Substitutions in a minibinder for HEPN

The target is HEPN, from Methanomicrobiales: MTRAESNLYRARLGRVTEKILFEDLCYDCQQTAEKSLKGLLIALDIESPRTHNIGNLFRLLHNAGVFIPQPVLAGSALTEYAVNTRYPGDYDPVSEEDYENALLMAVEVFSWVRSKLSTLDGRNLYPDS

The starting binder has 63 residues: PPDSPNETPGERRARRLAQVEEDSQKFYEAQVAVRNDPDDPEARQHADFSYQNFDEAIEKLAQ

Predicted starting complex, target first:
């Protein structure tokens, strides 16, 4: 969770200078969600794949019996911001609105994972059954 | 559906985002069905199918 908090902190600063692109901030939003979900998979003793696809991480959680709220599943769209293979001119620049939506998605995923981890710690401190 | 010819990059992204949102909602509903009846193999199979569509939409958006 510390690495996810670091990415979220950077994303929340916004464009502190005009040289910071919204694309960079949205990448930090994607990294927040990815690292949060991988942290939850580790806490559940589920092997964490080397993927940037947020949807794949949600599938692994679903298969393990974790119910995922709709606002958290919407964070799968952050996956587009992890890709560096796009050519200039094939895509519009990331807008401020895109950044604001990405930040909301990253917060939703991060907060949900933190809540799940706290529930596990509170209920499973001593799994003595 | 087939790609629309001469879509702008913005129009293409908007269409792909809408598809991700639609398939995300379908997968969410499939989760509800599995939670309501965890032993129903049809609910599980539908969730697997819904995930495949969702993953394909995500891959296209990230293309």
């Amino acid at each position: 969770m510390t690495r996810a908090e670091s990415n979220l902190y950077r994303a929340r600063l916004g464009r502190v200078t005009e040289k910071i692109l919204f694309e960079d901030l949205c990448y930090d939003c994607q990294q927040t969600a990815e690292k949060s979900l991988k942290g939850l998979l580790i806490a559940l003793d589920i092997e964490s794949p080397r993927t940037h696809n947020i949807g794949n991480l949600f599938r692994l959680l679903h298969n393990a019996g974790v119910f995922i709220p709709q606002p958290v599943l919407a964070g799968s769209a952050l996956t587009e911001y992890a890709v560096n293979t796009r050519y200039p001119g094939d895509y519009d620049p990331v807008s401020e609105e895109d950044y604001e939506n990405a930040l909301l998605m990253a917060v939703e995923v991060f907060s949900w994972v933190r809540s799940k981890l706290s529930t596990l710690d509170g209920r499973n401190l001593y799994p003595d059954s | 559906p087939p790609d629309s010819p001469n879509e702008t990059p913005g129009e293409r992204r908007a269409r792909r985002l809408a598809q991700v949102e639609e398939d995300s909602q379908k997968f969410y509903e499939a989760q509800v069905a599995v939670r309501n009846d965890p032993d129903d193999p049809e609910a599980r199979q539908h969730a697997d199918f819904s995930y495949q569509n969702f993953d394909e939409a995500i891959e296209k958006l990230a293309q």

The site covers helices and loops of the target, chiefly from Asn53 to Tyr81, and extends to Asp98. It mixes nonpolar side chains such as Phe67 and Leu73 with charged ones such as Arg59 and Glu80, and the binder lays two helices across it. Every structure and binding outcome here is computed rather than measured. Each design is made from the best so far, the incumbent, and compared with it.

What do you predict for target engagement if we change isoleucine 58 to valine, in the binder's second helix?

Result: Probably stronger engagement, and this design becomes the incumbent. Ile58 rests against the target's Ser76 and Thr79, while Val58 keeps only Ser76. Elsewhere, binder Tyr51 gains packing with target Phe58 and a hydrogen bond to the backbone of target Arg59, whose side chain now pairs with binder Asp55. The smaller residue may let the helix settle more favorably.

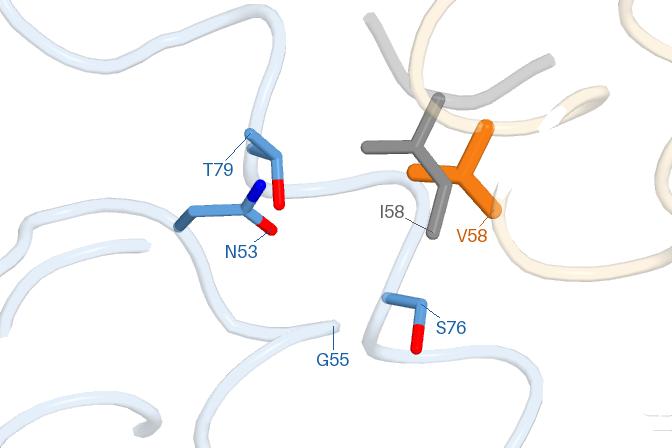
Isoleucine 58 to valine, with the old side chain gray, the new one orange, and target Asn53, Gly55, Ser76 and Thr79 blue. Throughout, dashed lines are the polar contacts of just the one model drawn; the description keeps to bonds found in a majority of the models.

If we change arginine 13 to aspartate in the first helix and leucine 61 to glutamate in the second, would you expect a stronger or weaker binder?

Result: Far weaker, by prediction. Arg13 forms salt bridges with target Glu80 and Asp98 and a hydrogen bond with Tyr81, while Leu61 lies against target Ala77 and Glu80. The variant cannot be placed reliably. Repulsion between the new acids and this acidic patch is plausible, though their effects cannot be separated.

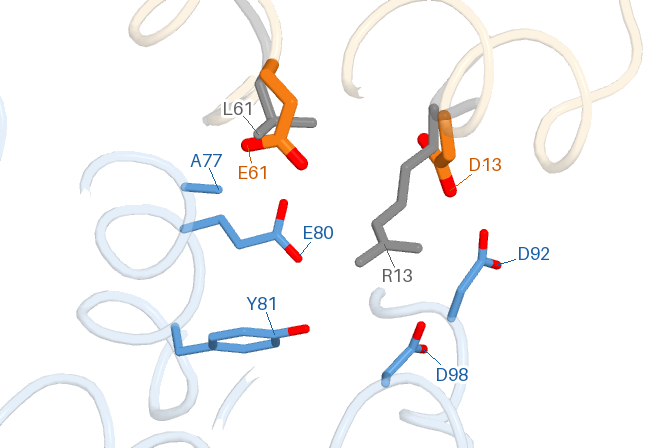
Arginine 13 to aspartate and leucine 61 to glutamate, with target Ala77, Glu80, Tyr81 and Asp98.

Take arginine 44 to serine in the second helix, with glutamine 63 to isoleucine at the binder's tip. Better, worse or a tie?

Result: A predicted tie, so the incumbent stays. Arg44 gives up its hydrogen bond to the backbone of target Asn63, and the binder's last residue loses its backbone bond to target Tyr91. Neither replacement finds a lasting partner. Other contacts come and go, so these bonds may be dispensable or compensated.

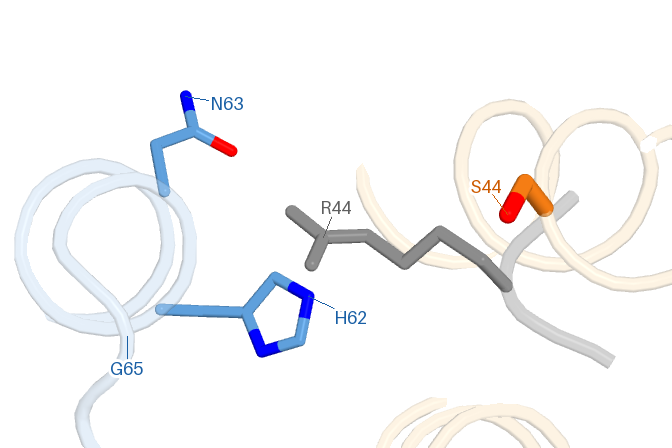
Arginine 44 to serine, with target His62, Asn63 and Gly65.

So if I change tyrosine 28 to tryptophan in the first helix, does binding go down?

Result: Yes, predicted binding drops. Tyr28 fits against the target's Phe67, Pro69 and Gln70, and tryptophan loses Pro69. The larger ring seems to match this contour less well.

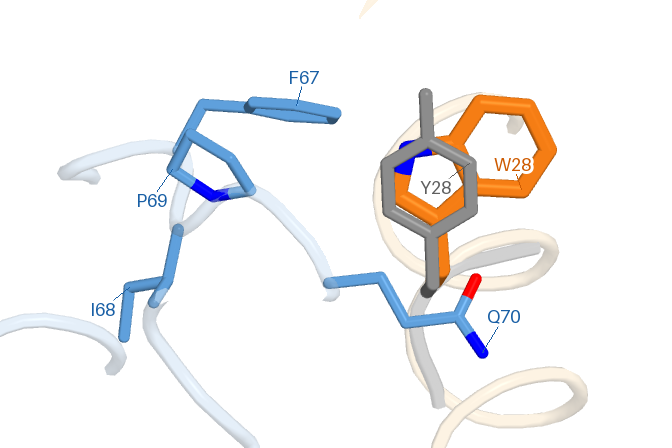
Tyrosine 28 to tryptophan, with target Phe67, Pro69 and Gln70.

Suppose someone changes glutamine 31 to methionine in the first helix. Is that an upgrade for binding?

Result: No, a large predicted downgrade. Gln31 sits against target Phe67 and Ile68 and hydrogen-bonds to the Ile68 backbone. With methionine, no dependable bound arrangement emerges. Methionine has similar reach but no amide, which suggests that the hydrogen bond matters.

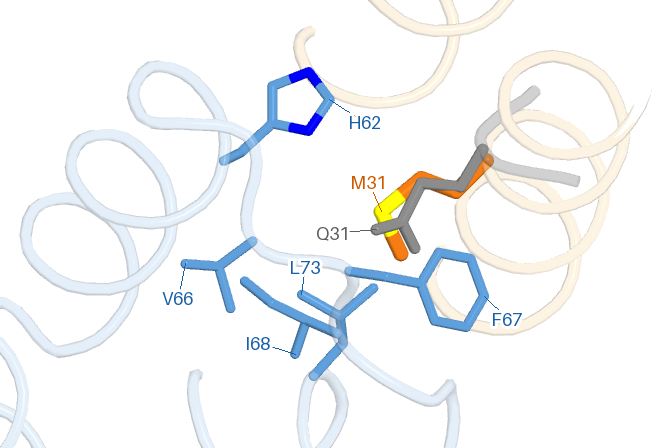
Glutamine 31 to methionine, with target Val66, Phe67 and Ile68.

What happens to engagement with arginine 44 to tyrosine and aspartate 48 to histidine, both in the second helix?

Result: Much weaker engagement is predicted. In the incumbent, Arg44 bonds to the backbone of target Asn63, and Asp48 to target His62. The variant's position is uncertain. Rings on neighboring turns may be hard to accommodate, but we cannot single out either.

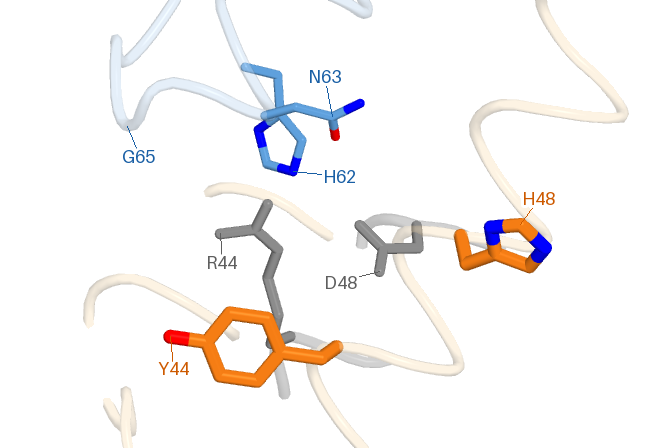
Arginine 44 to tyrosine and aspartate 48 to histidine, with target His62, Asn63 and Gly65.

Would aspartate 55 to serine, in the second helix, give a stronger or weaker binder?

Result: Weaker, as modelled. Asp55 forms a salt bridge with target Arg59, whereas serine only grazes target Asn53 and Asn56. The bond from binder Asp48 to target His62 also goes. Losing a charge pair with little in return is the likely cost.

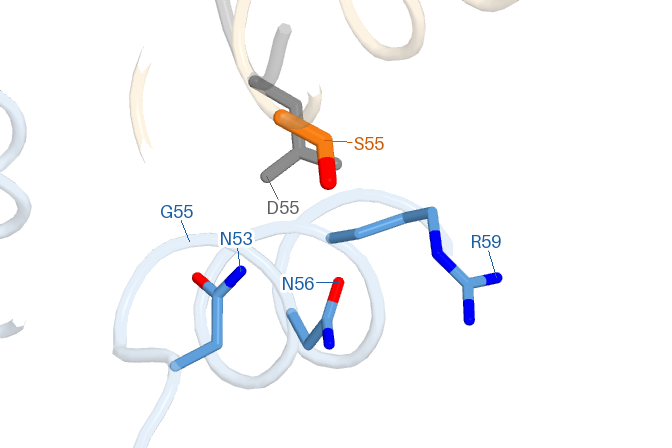
Aspartate 55 to serine, with target Asn53, Asn56 and Arg59.

How would you tag arginine 13 to histidine together with aspartate 48 to phenylalanine, one in each helix: better, worse or tie?

Result: Far worse in the prediction. His13 hydrogen-bonds to target Glu80 but lacks arginine's salt bridges and its bond to target Tyr81, as might be expected of a shorter, mostly neutral residue. Phe48 loses hold of target His62, and binder Asp55 parts from target Arg59. Either substitution could be responsible.

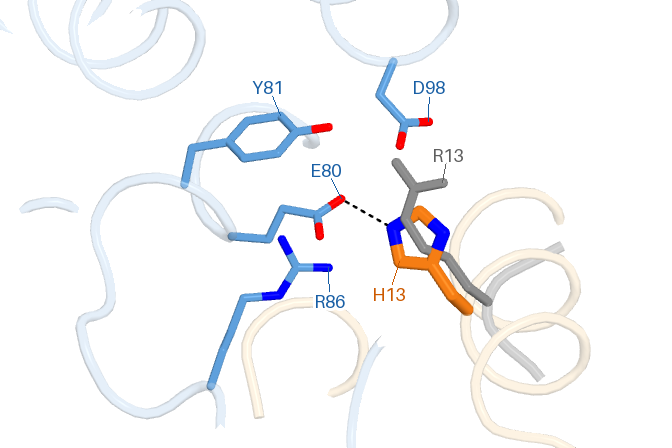
Arginine 13 to histidine, with target Glu80, Tyr81 and Asp98.

If I introduce arginine 13 to tyrosine and phenylalanine 27 to methionine, both in the first helix, does binding go down?

Result: Yes, computed binding drops sharply. Tyrosine removes the charge facing target Glu80 and Asp98, and methionine replaces a ring lying against target His62 and Leu73. Both losses could matter, but the complex is too uncertain to show new contacts.

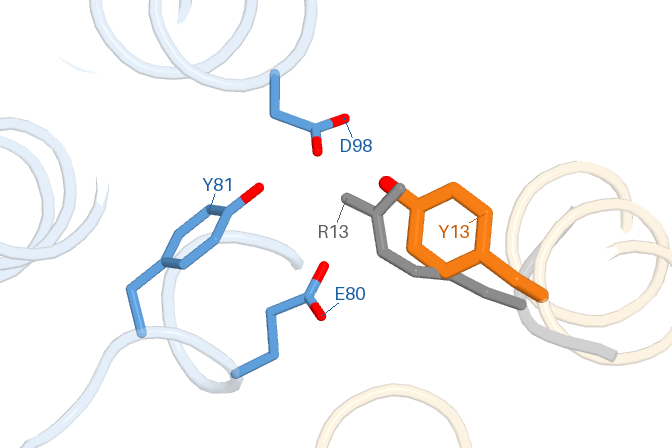
Arginine 13 to tyrosine, laid onto the earlier design's pose, with target Glu80, Tyr81 and Asp98.

Suppose we change glutamine 52 to aspartate and aspartate 55 to tyrosine in the second helix. Would that be an upgrade?

Result: Yes, a predicted upgrade, and both substitutions join Val58 in the incumbent. Gln52 only brushes target Arg59, but Asp52 takes over the salt bridge from position 55. Tyr55 lies against target Asn53, Gly55 and Asn56 and hydrogen-bonds to Asn53, while binder Val58 picks up target Thr79. Together they appear to add packing while preserving the charge pair.

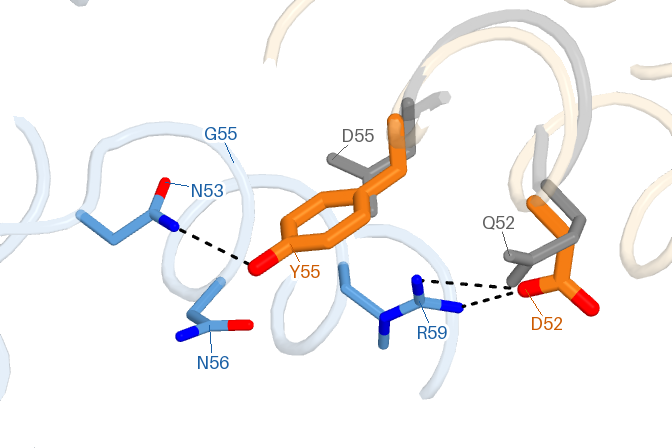
Glutamine 52 to aspartate and aspartate 55 to tyrosine, with target Asn53, Gly55, Asn56 and Arg59.

What do you predict for engagement if we now change that tyrosine 55 to valine?

Result: Probably weaker engagement, so Tyr55 stays. Valine touches target Asn56 and Arg59 and bonds to Asn53 through its own backbone, but lacks the ring's packing against target Asn53 and Gly55. Binder Ser24, Asp48 and Tyr51 also lose hydrogen bonds, which new packing by the first helix apparently fails to repay.

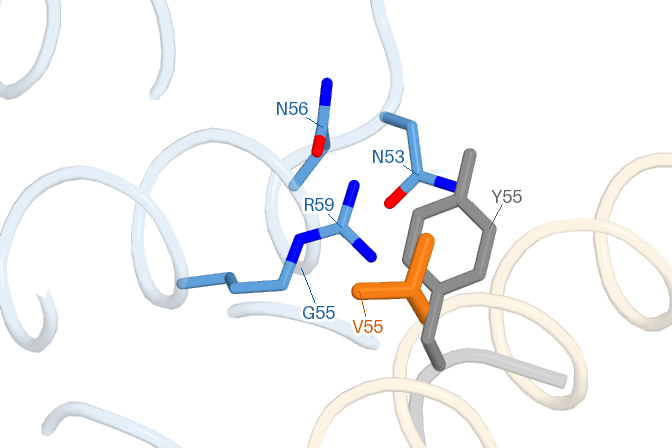
Tyrosine 55 to valine, with target Asn53, Gly55, Asn56 and Arg59.

With phenylalanine 54 to methionine and leucine 61 to glycine in the second helix, would you call the binder stronger or weaker?

Result: Far weaker, by computation. Phe54 covers target Leu73 and Ser76, and Leu61 covers target Ala77 and Glu80. The variant has no trustworthy placement. Both substitutions shrink nonpolar side chains, and glycine may also loosen the helix.

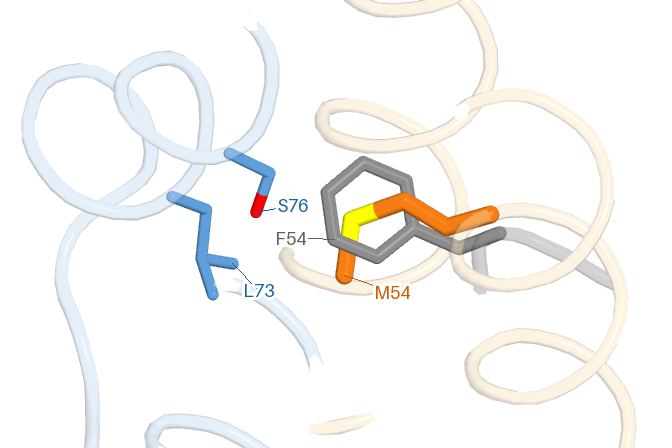
Phenylalanine 54 to methionine, with target Leu73 and Ser76.

Consider alanine 62 to leucine, at the end of the second helix. Better, worse or a tie?

Result: Predicted to be far worse. Ala62 sits against target Thr79 and Glu80. Leucine keeps Thr79 and reaches target Asn53 and Val83, but leaves Glu80, and binder Tyr55 loses its hydrogen bond to Asn53. The extra bulk probably disturbs a close fit.

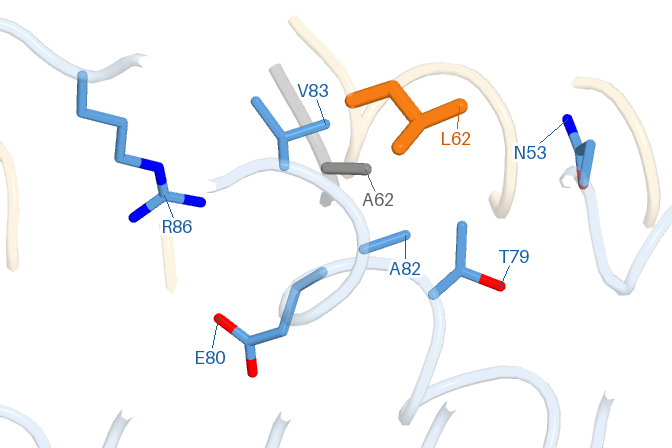
Alanine 62 to leucine, with target Asn53, Thr79, Glu80 and Val83.

So if I change glutamate 59 to arginine and alanine 62 to valine in that helix, does binding go down?

Result: Yes, it is expected to drop. Glu59 hydrogen-bonds to target Asn53, and the arginine finds no stable partner. Val62 keeps alanine's neighbors, but binder Val58 and Leu61 lose target Thr79 and Glu80, respectively. Crowding at position 62 would fit, although the lost bond may contribute.

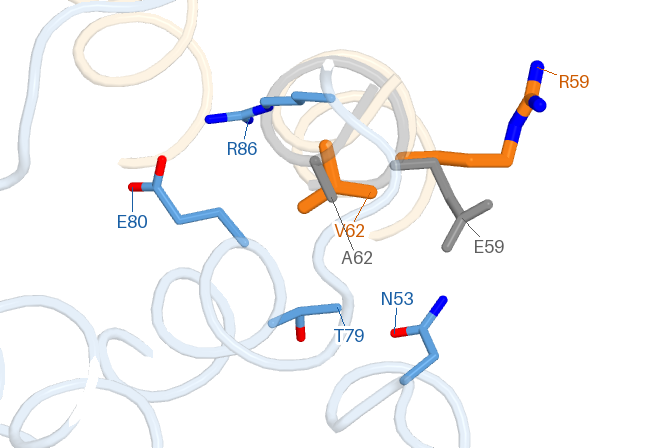
Glutamate 59 to arginine and alanine 62 to valine, with target Asn53, Thr79 and Glu80.

Suppose someone combines tyrosine 51 to isoleucine with tyrosine 55 to valine in the second helix. Is that an upgrade?

Result: Yes, a modelled upgrade, and the new incumbent. Ile51 gives up tyrosine's hydrogen bonds to the target backbone, keeps target Phe58 and Arg59, and adds His62. Val55 lies against target Gly55, Asn56 and Arg59. Binder Tyr28, Phe54 and Val58 gain target Leu73, Phe58 and Asn53, respectively. Since Val55 alone is unfavorable, Ile51 makes the difference in this pairing, perhaps by letting the helix seat more closely. Its effect without Val55 is untested.

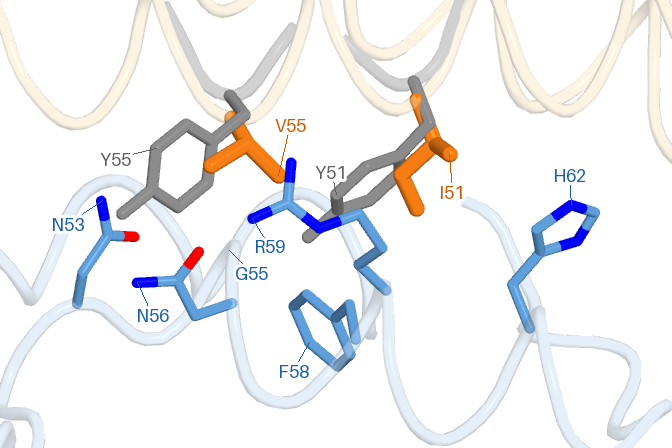
Tyrosine 51 to isoleucine and tyrosine 55 to valine, with target Gly55, Asn56, Phe58, Arg59 and His62.

What follows for engagement from glutamine 31 to serine in the first helix and valine 58 to phenylalanine in the second?

Result: Predicted engagement is much weaker. Ser31 keeps target Phe67 but loses Ile68, backbone bond included. The new phenylalanine retains valine's partners and adds target Gly55, yet binder Arg13 loses target Tyr81 and Asp98. Serine may be too short and phenylalanine too bulky, in line with the earlier single substitutions, but their shares are unknown.

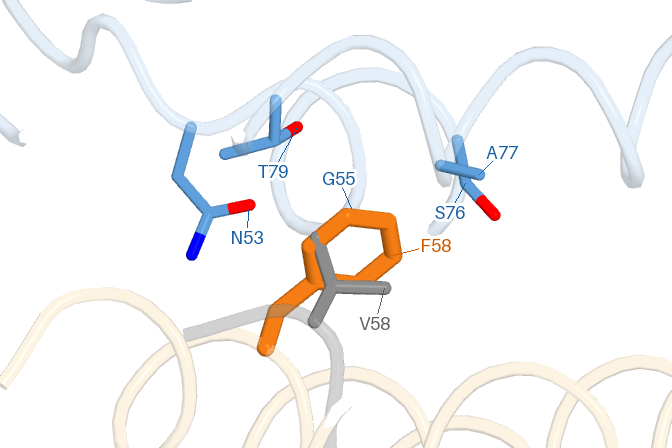
Valine 58 to phenylalanine, with target Asn53, Gly55, Ser76 and Thr79.

Would glutamine 25 to glutamate with valine 32 to alanine, both in the first helix, make a stronger or weaker binder?

Result: Neither; predicted binding is comparable, and the incumbent stays. Residue 25 only skims target Gln70 in either form. Ala32 loses most of valine's contact with target Phe67, which suggests that this contact contributes little.

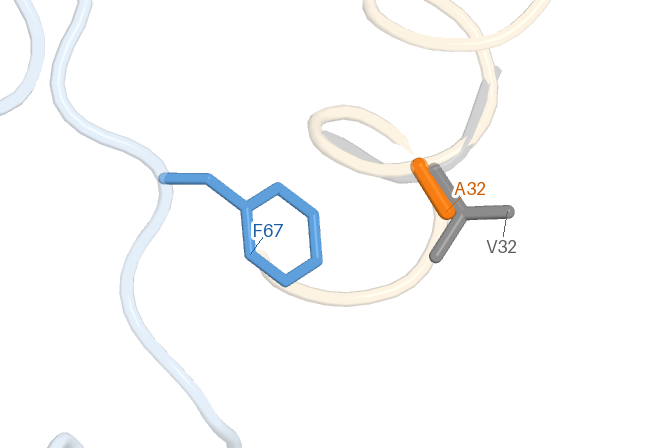
Valine 32 to alanine, with target Phe67.

The best design overall carries tyrosine 51 to isoleucine, glutamine 52 to aspartate, aspartate 55 to valine and isoleucine 58 to valine. Its interface is modelled with confidence, and it is predicted to bind far better than the start: PPDSPNETPGERRARRLAQVEEDSQKFYEAQVAVRNDPDDPEARQHADFSIDNFVEAVEKLAQ

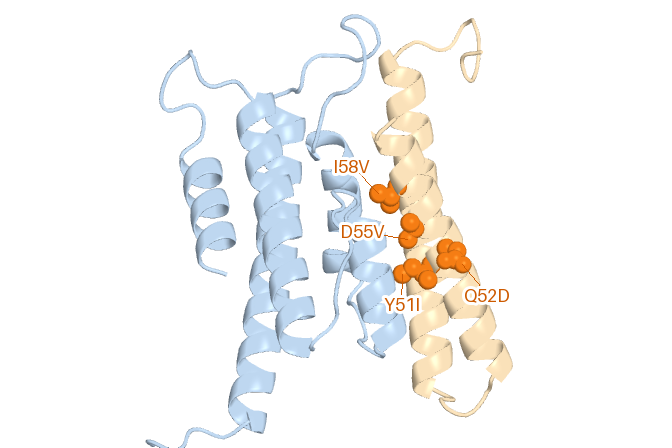
The final complex, with the target pale blue, the binder pale orange, and side chains that differ from the start as orange spheres.

What, then, does this target want? On the binder's first helix, the predictions favor arginine at 13, facing target Glu80, Tyr81 and Asp98, and glutamine at 31, reaching the backbone of target Ile68. They prefer tyrosine to tryptophan at 28. The best design also keeps Phe27, Phe54 and Leu61 for nonpolar packing, and Asp48 and Glu59 for hydrogen bonds, though none of these is tested alone.

On the second helix, the predictions favor an acid paired with target Arg59, supplied by Asp52, and compact branched side chains at 51, 55 and 58. These are best judged together, since valine at 55 is favored with Ile51 and disfavored with Tyr51. Position 62 does best as alanine, while 25, 32, 44 and 63 tolerate at least some change. The predictions argue against placing acids opposite the target's acidic patch, leaving target Arg59 unpaired, and adding bulk at binder positions 58 and 62, even when the larger side chain touches more of the target.